Target, bacterial glucose-1-phosphate thymidylyltransferase: MIVLWFLGDNIFYGHDLPKLMDVAVNKESGATVFAYHVNDPERYGVVEFDKNGTAISLEEKPLQPKSNYAVTGLYFYDNDVVEMAKNLKPSARGELEITDINRIYMEQGRLSVAMMGRGYAWLDTGTHQSLIEASNFIATIEERQGLKVSCPEEIAFRKGFIDAEQVKVLAEPLKKNAYGQYLLKMIKGD

Starting binder, a 63-residue minibinder: GFLRLRAFEVREPDGELRVRLQLVMDQYRVKSMRRKSSNRAEVVLYNTRTGKDIPLLLIYQPR

The two are predicted to dock like this:
Amino acid sequence: MIVLWFLGDNIFYGHDLPKLMDVAVNKESGATVFAYHVNDPERYGVVEFDKNGTAISLEEKPLQPKSNYAVTGLYFYDNDVVEMAKNLKPSARGELEITDINRIYMEQGRLSVAMMGRGYAWLDTGTHQSLIEASNFIATIEERQGLKVSCPEEIAFRKGFIDAEQVKVLAEPLKKNAYGQYLLKMIKGD
Amino acid sequence: GFLRLRAFEVREPDGELRVRLQLVMDQYRVKSMRRKSSNRAEVVLYNTRTGKDIPLLLIYQPR
Repeated sequence: MIVLWFLGDNIFYGHDLPKLMDVAVNKESGATVFAYHVNDPERYGVVEFDKNGTAISLEEKPLQPKSNYAVTGLYFYDNDVVEMAKNLKPSARGELEITDINRIYMEQGRLSVAMMGRGYAWLDTGTHQSLIEASNFIATIEERQGLKVSCPEEIAFRKGFIDAEQVKVLAEPLKKNAYGQYLLKMIKGD
Repeated sequence: GFLRLRAFEVREPDGELRVRLQLVMDQYRVKSMRRKSSNRAEVVLYNTRTGKDIPLLLIYQPR
């Protein structure tokens, strides 16, 4: 059984994203994480590569990052991760550090790091400002590239993955902006 | 494609707060989801490209 582990609220967009996901969910053993080039790597877990593209170090929120490649908040593990998580010592704050799990896989030679290159977007929507930036990015992509990036909550609702009450809960923190107002209007007006 | 992963709190009619997990992926549909704990769910995804069911364990961790 594959374990899909995620941190916070994350949005990913990219043409080949379905193929990256297929590779990750069909991997029989080991771990797959994703690397994304950022200007502020000190905010994240940072992966360093050798000349062959092999991950050689992982550091959580380093003061002096060894690369600009952040590990995104999306992790695929084999079932060994369940036991690894039980055996990890909590951080000084009593929290499990996902970077420690990834380091174990790396040291075993079982960590695969997939590159989310320049055709991908990773948006951390954990704050109101980050959500505004994500919404602006989606609107810009739709305008500049002629693509329609559908509202994910609407897609989930129309496909039956979530119901109207779940949409209402998702929209509540956003009710003062056009995105949230669209969601609330959608569930009322059919 | 598009992928969103989210966890959020819902107050149930009995007054209890529960964490619900959201997974939206272009090529996958959630066929079933069974909660195991406050931050874990067993999920069966249906891959619309291959027609296969994919069982997985979903784990949420707050940032």

The site centers on target strands running from Val3 to His15, flanked by helices carrying Met21, Asp22 and Leu170. The binder's first and fifth strands pair with this stretch through backbone hydrogen bonds. All structures and outcomes here come from prediction, not measurement. Each round makes a replacement in the working design, the best binder so far.

## Round 1: Leu5→His

As a result of Leu5→His, predicted affinity is lost. Leucine rests against target Leu4, Phe6 and Leu74 and hydrogen-bonds through its backbone to Asn10. Histidine only grazes target Ser150, and the binder shifts, losing backbone bonds to target Phe12 and Gly14. A polar ring probably suits this hydrophobic patch poorly, so Leu5 stays.

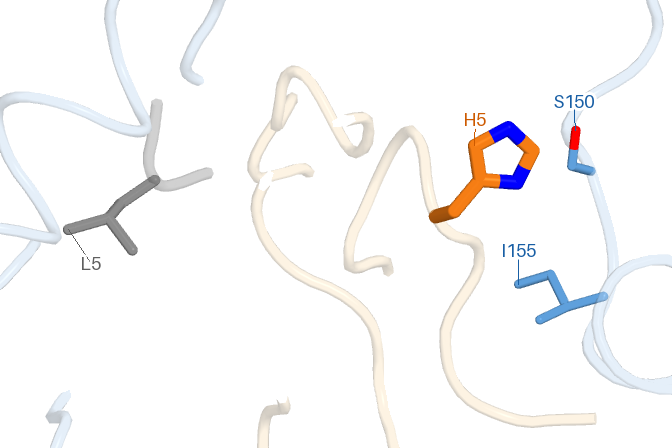
Leu5→His near target Ser150 and Ile155, with the old binder laid onto the new pose: old side chain gray, new orange, target residues blue. These views use one predicted model apiece and draw its polar contacts as dashes; only those that persist from model to model count as bonds in the text.

## Round 2: Phe2→Leu

Phe2→Leu leaves the binder's modelled hold about as it was. The ring's packing against target Ile11 and Pro152 gives way to light contacts with Ile11, Phe12, Tyr13, Leu17 and Val149. These may compensate here, but the replacement is not kept.

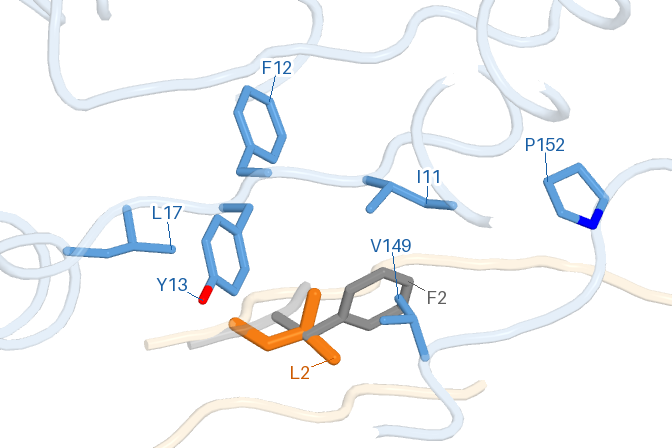
Phe2→Leu among target Ile11, Tyr13, Val149 and Pro152.

## Round 3: Glu9→Met

With Glu9→Met, the binder is predicted to bind less tightly. Neither side chain makes a lasting target contact, so direct interactions do not explain this. Elsewhere, binder Arg4 loses its salt bridge to target Asp9, and binder Phe2 and Leu5 lose some packing. Glu9 stays.

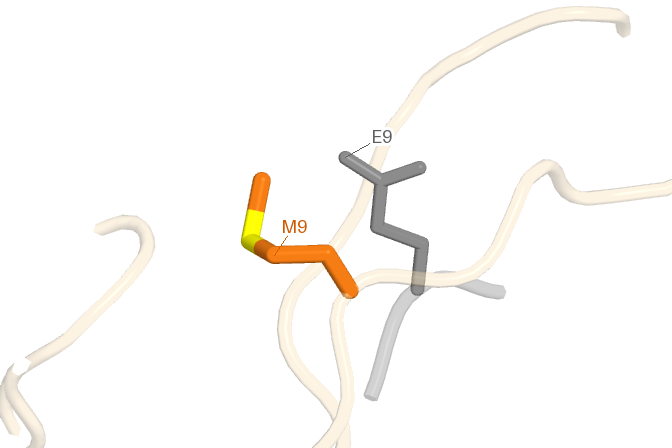
Glu9→Met, with no target residue near enough to draw.

## Round 4: Phe2→Ala

The computed verdict on Phe2→Ala is reduced binding. Alanine gives up the packing on target Ile11 and Pro152 and merely brushes nearby residues. The pose shifts, and binder Arg4 loses target Asp9. A methyl group is probably too small for this space, and Phe2 remains.

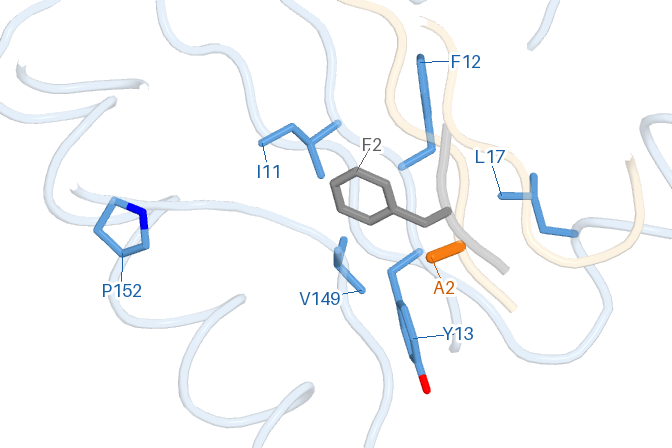
Phe2→Ala beside target Ile11, Phe12, Tyr13 and Pro152.

## Round 5: Leu5→Val

As a result of Leu5→Val, predicted affinity is gained. Valine keeps the contacts with target Phe6 and Leu74 and the backbone bond to Asn10, giving up Leu4. Unlike histidine it is nonpolar, and its β-branched shape favors strands, which may explain the gain. Val5 joins the working design.

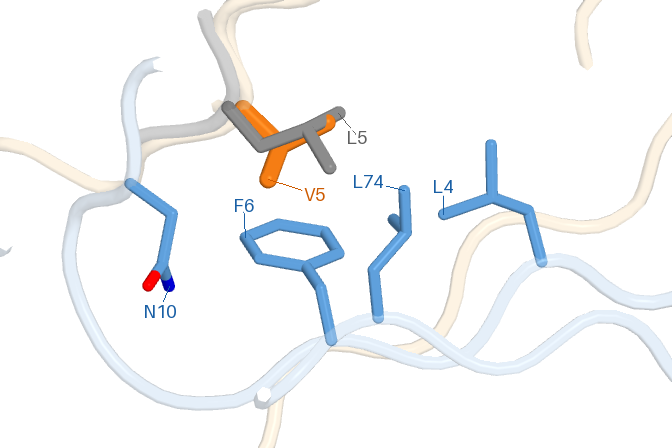
Leu5→Val with target Leu4, Phe6, Asn10 and Leu74.

## Round 6: Phe2→Leu

Phe2→Leu, now alongside binder Val5, leaves the modelled hold far looser. In this working design the ring lies against target Ile11, Tyr13 and Val149, and leucine retains only Val149. The same replacement was neutral in round 2, so its cost appears to depend on how the rest of the strand sits. Phe2 is retained.

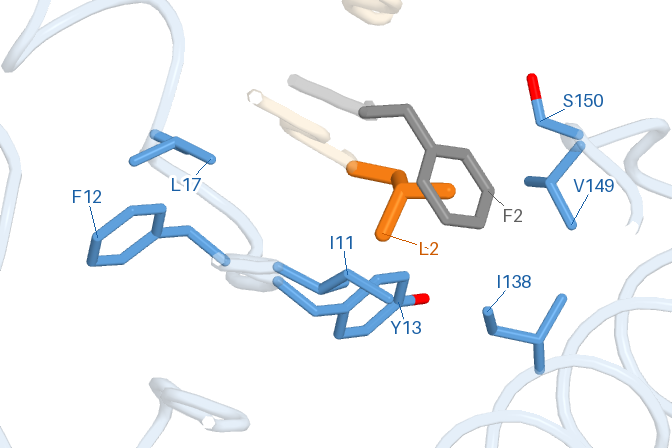
Phe2→Leu near target Ile11, Tyr13 and Val149.

## Round 7: Tyr60→Asn

With Tyr60→Asn, the binder is predicted to bind more tightly. Tyrosine lies against target Phe6 and Gly8. Asparagine still touches Phe6 and adds a hydrogen bond to its backbone, so a short amide may suit this strand edge better than a bulky ring. Asn60 is carried forward.

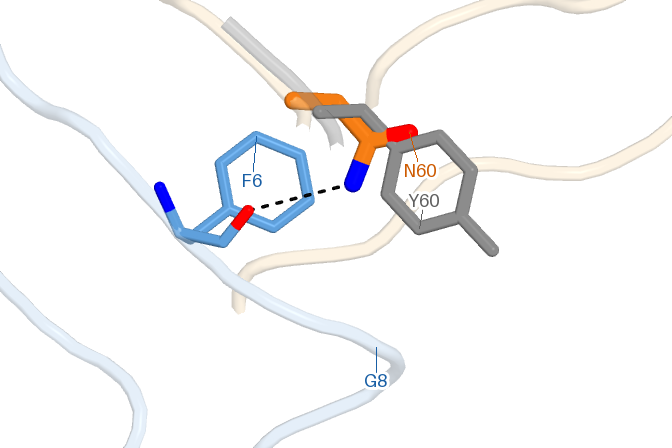
Tyr60→Asn beside target Phe6 and Gly8.

## Round 8: Arg49→Tyr

The computed verdict on Arg49→Tyr is essentially unchanged binding. The salt bridge to target Asp22 disappears, and tyrosine finds no stable partner. This loop's charge pair apparently contributes little, perhaps because binder Tyr28 also engages Asp22. The working design keeps Arg49.

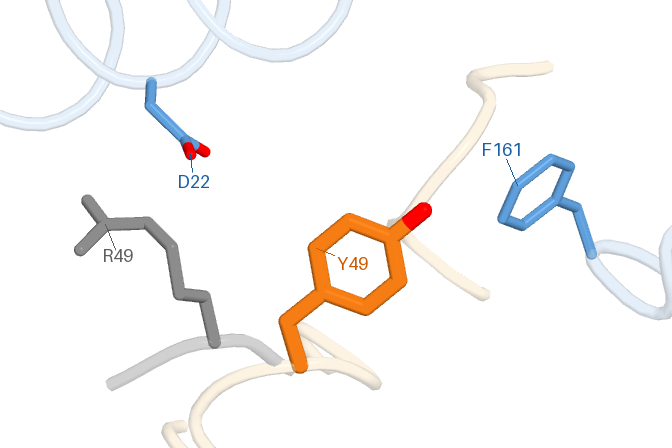
Arg49→Tyr near target Asp22 and Phe161.

## Round 9: Gly1→Tyr

As a result of Gly1→Tyr, predicted affinity drops. The backbone bond to target Gly14 survives, and the ring reaches His15 and Pro18. However, binder Leu3 loses target Leu74, and binder Leu23 loses target Leu4. Bulk at the strand's tip may disturb more valuable packing, so Gly1 stays.

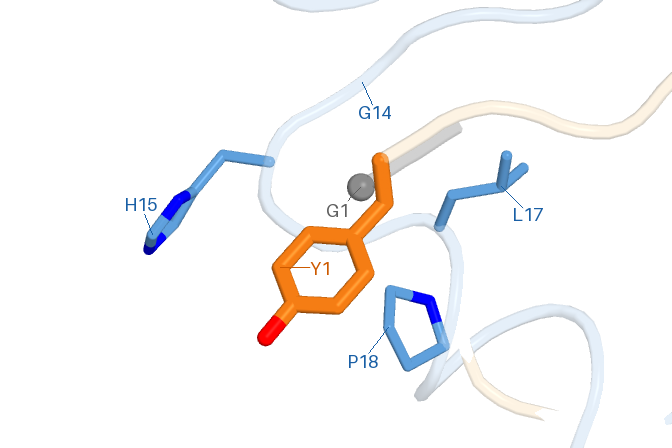
Gly1→Tyr with target Gly14, His15 and Pro18.

## Round 10: Glu9→Asp

Glu9→Asp leaves the modelled hold looser. Again neither residue has a persistent target contact, though binder Leu23 loses target Leu4. Keeping the negative charge is not enough, and the contacts leave the cause unclear. Glu9 is retained.

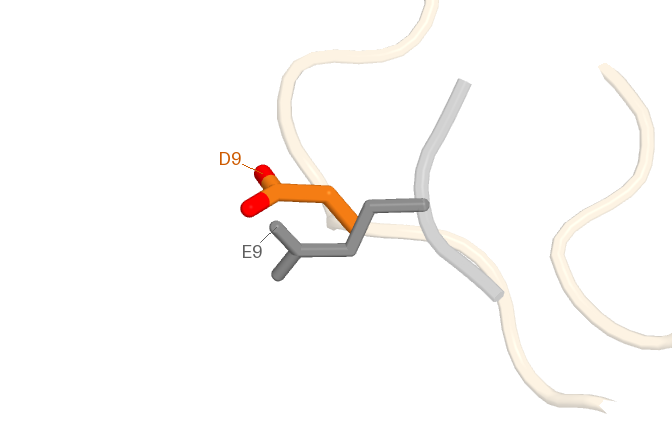
Glu9→Asp, with the old binder laid onto the new pose and no target residue close enough to draw.

## Round 11: Tyr28→His

With Tyr28→His, the binder is predicted to bind far less tightly. Tyrosine, in the third strand, hydrogen-bonds to target Asp22 and leans on Val25. Histidine may be too short to do both, but the variant cannot be placed reliably, so its contacts are unknown. Tyr28 stays.

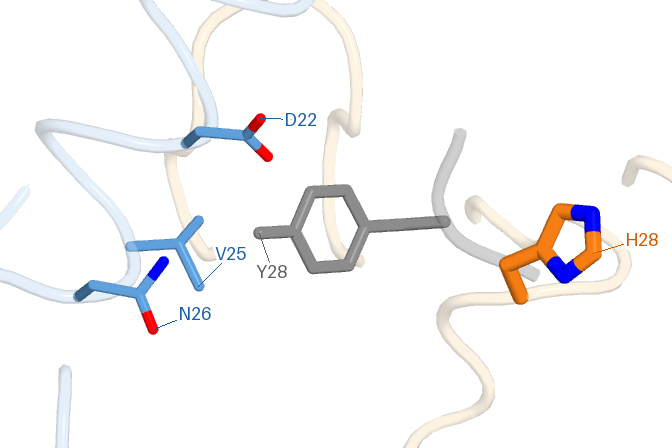
Tyr28→His, laid onto the earlier design's pose, near target Asp22, Val25 and Asn26.

## Round 12: Leu56→Phe

The computed verdict on Leu56→Phe is sharply reduced binding. Leucine sits against target Leu4, next to the fifth strand's backbone pairing. A rigid ring might crowd that junction, though the variant's pose is too uncertain to tell. Leu56 remains.

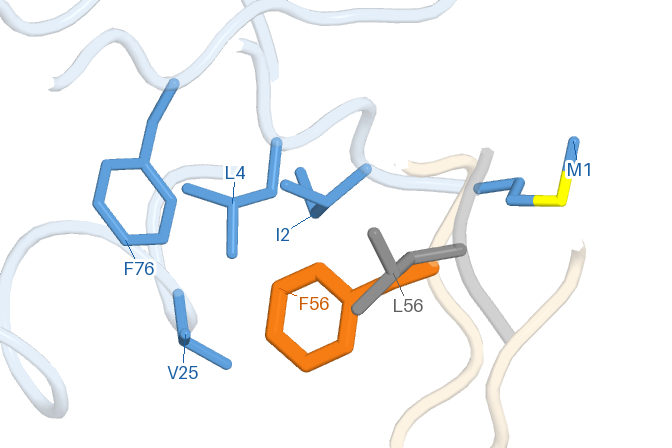
Leu56→Phe near target Ile2, Leu4, Val25 and Phe76.

## Round 13: Ile59→Leu

As a result of Ile59→Leu, much predicted affinity is lost. Both isomers contact target Val3 and Trp5 and make backbone bonds to Leu4 and Phe6, but binder Asn60 loses its bond to the target Phe6 backbone. Isoleucine's β-branch may steady the strand, although the contacts hardly explain so large a drop. Ile59 stays.

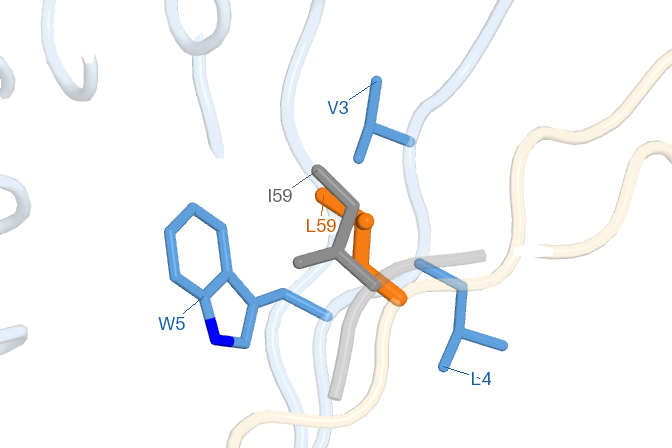
Ile59→Leu against target Val3, Leu4 and Trp5.

## Round 14: Phe2→Tyr

Phe2→Tyr leaves the modelled hold much as it was. Tyrosine preserves the packing with target Ile11 and Pro152 and adds Ile155. The aromatic ring seems sufficient, with the hydroxyl merely tolerated. The working design keeps Phe2.

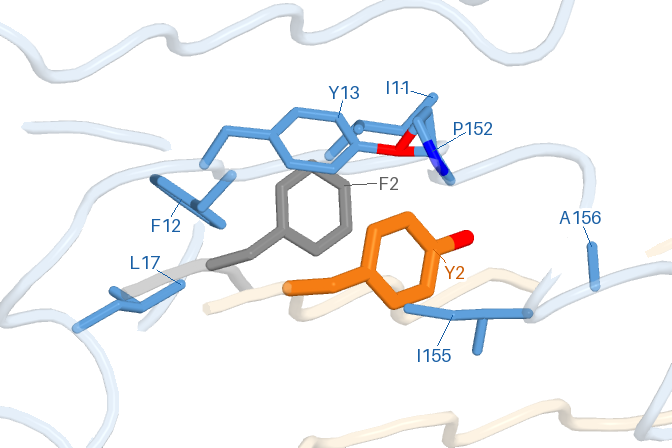
Phe2→Tyr among target Ile11, Pro152 and Ile155.

## Round 15: Leu21→Phe

With Leu21→Phe, the binder is predicted to bind more tightly. From the second strand, leucine only skims target Phe6, whereas phenylalanine settles against it. Binder Leu58 loses its own contact with that residue, but the aromatic pairing apparently outweighs this. Phe21 enters the working design.

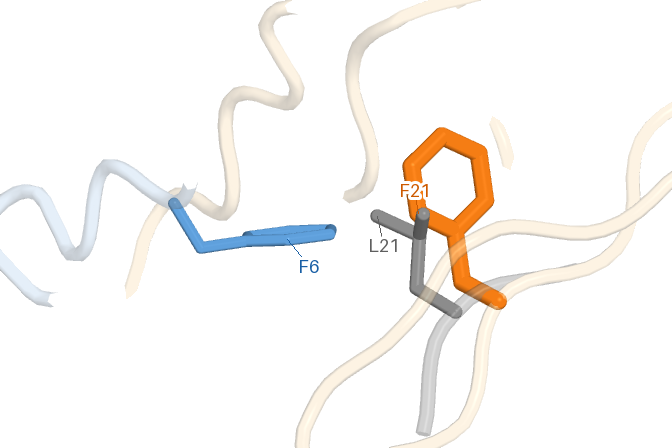
Leu21→Phe beside target Phe6.

## Round 16: Leu23→Tyr

The computed verdict on Leu23→Tyr is reduced binding. Tyrosine turns a glancing contact with target Leu4 into real packing, but the binder shifts. Despite some new contacts, binder Leu3 loses target Leu74, and binder Gln61 loses its packing against target Trp5. The larger ring probably displaces the binder, so Leu23 stays.

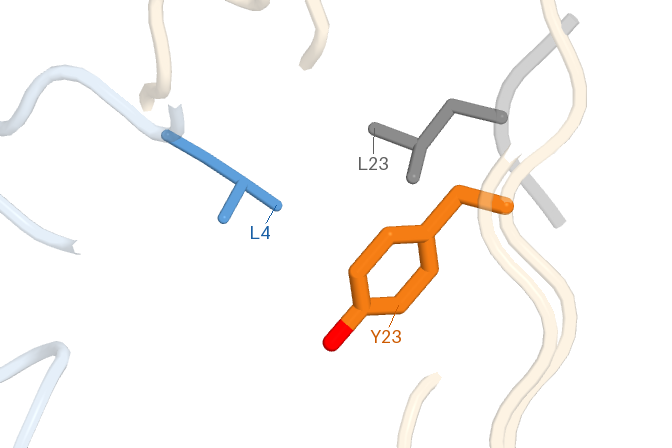
Leu23→Tyr beside target Leu4.

## What the target wants

The best design carries Leu5→Val, Tyr60→Asn and Leu21→Phe. Its modelled interface is confident, and it is predicted to bind far better than the starting binder.

Final binder: GFLRVRAFEVREPDGELRVRFQLVMDQYRVKSMRRKSSNRAEVVLYNTRTGKDIPLLLINQPR

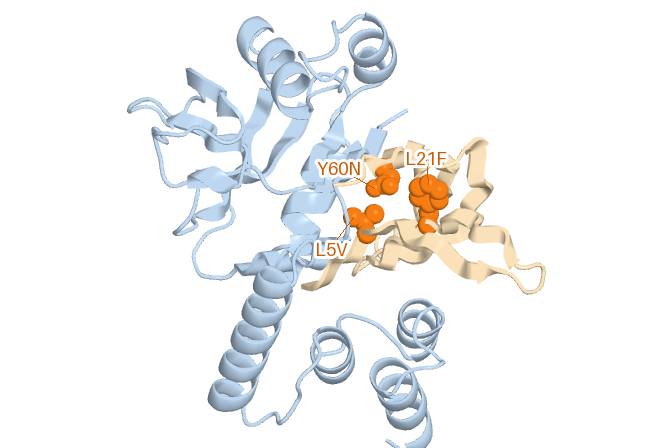
The final complex, with the target pale blue, the binder pale orange and side chains that differ from the start as orange spheres.

The predictions favor two well-paired strands: binder Gly1, Leu3 and Val5 bond to the backbone of target Gly14, Phe12 and Asn10, while binder Leu57, Ile59 and Gln61 follow target Ile2 to Phe6. Binder positions 5 and 59 do best with β-branched hydrophobic residues, and position 2 with an aromatic ring against target Ile11 and Pro152.

Around target Phe6, the models prefer phenylalanine at binder position 21 and the smaller asparagine at 60, although its hydrogen bond is absent from the final model. Binder Tyr28 is worth keeping opposite target Asp22, while Arg49 appears dispensable.

The predictions disfavor large rings at binder positions 1, 23 and 56, histidine at 5 or 28, smaller side chains at 2, and leucine at 59. They also favor leaving binder Glu9 alone, even though it makes no lasting contact with the target.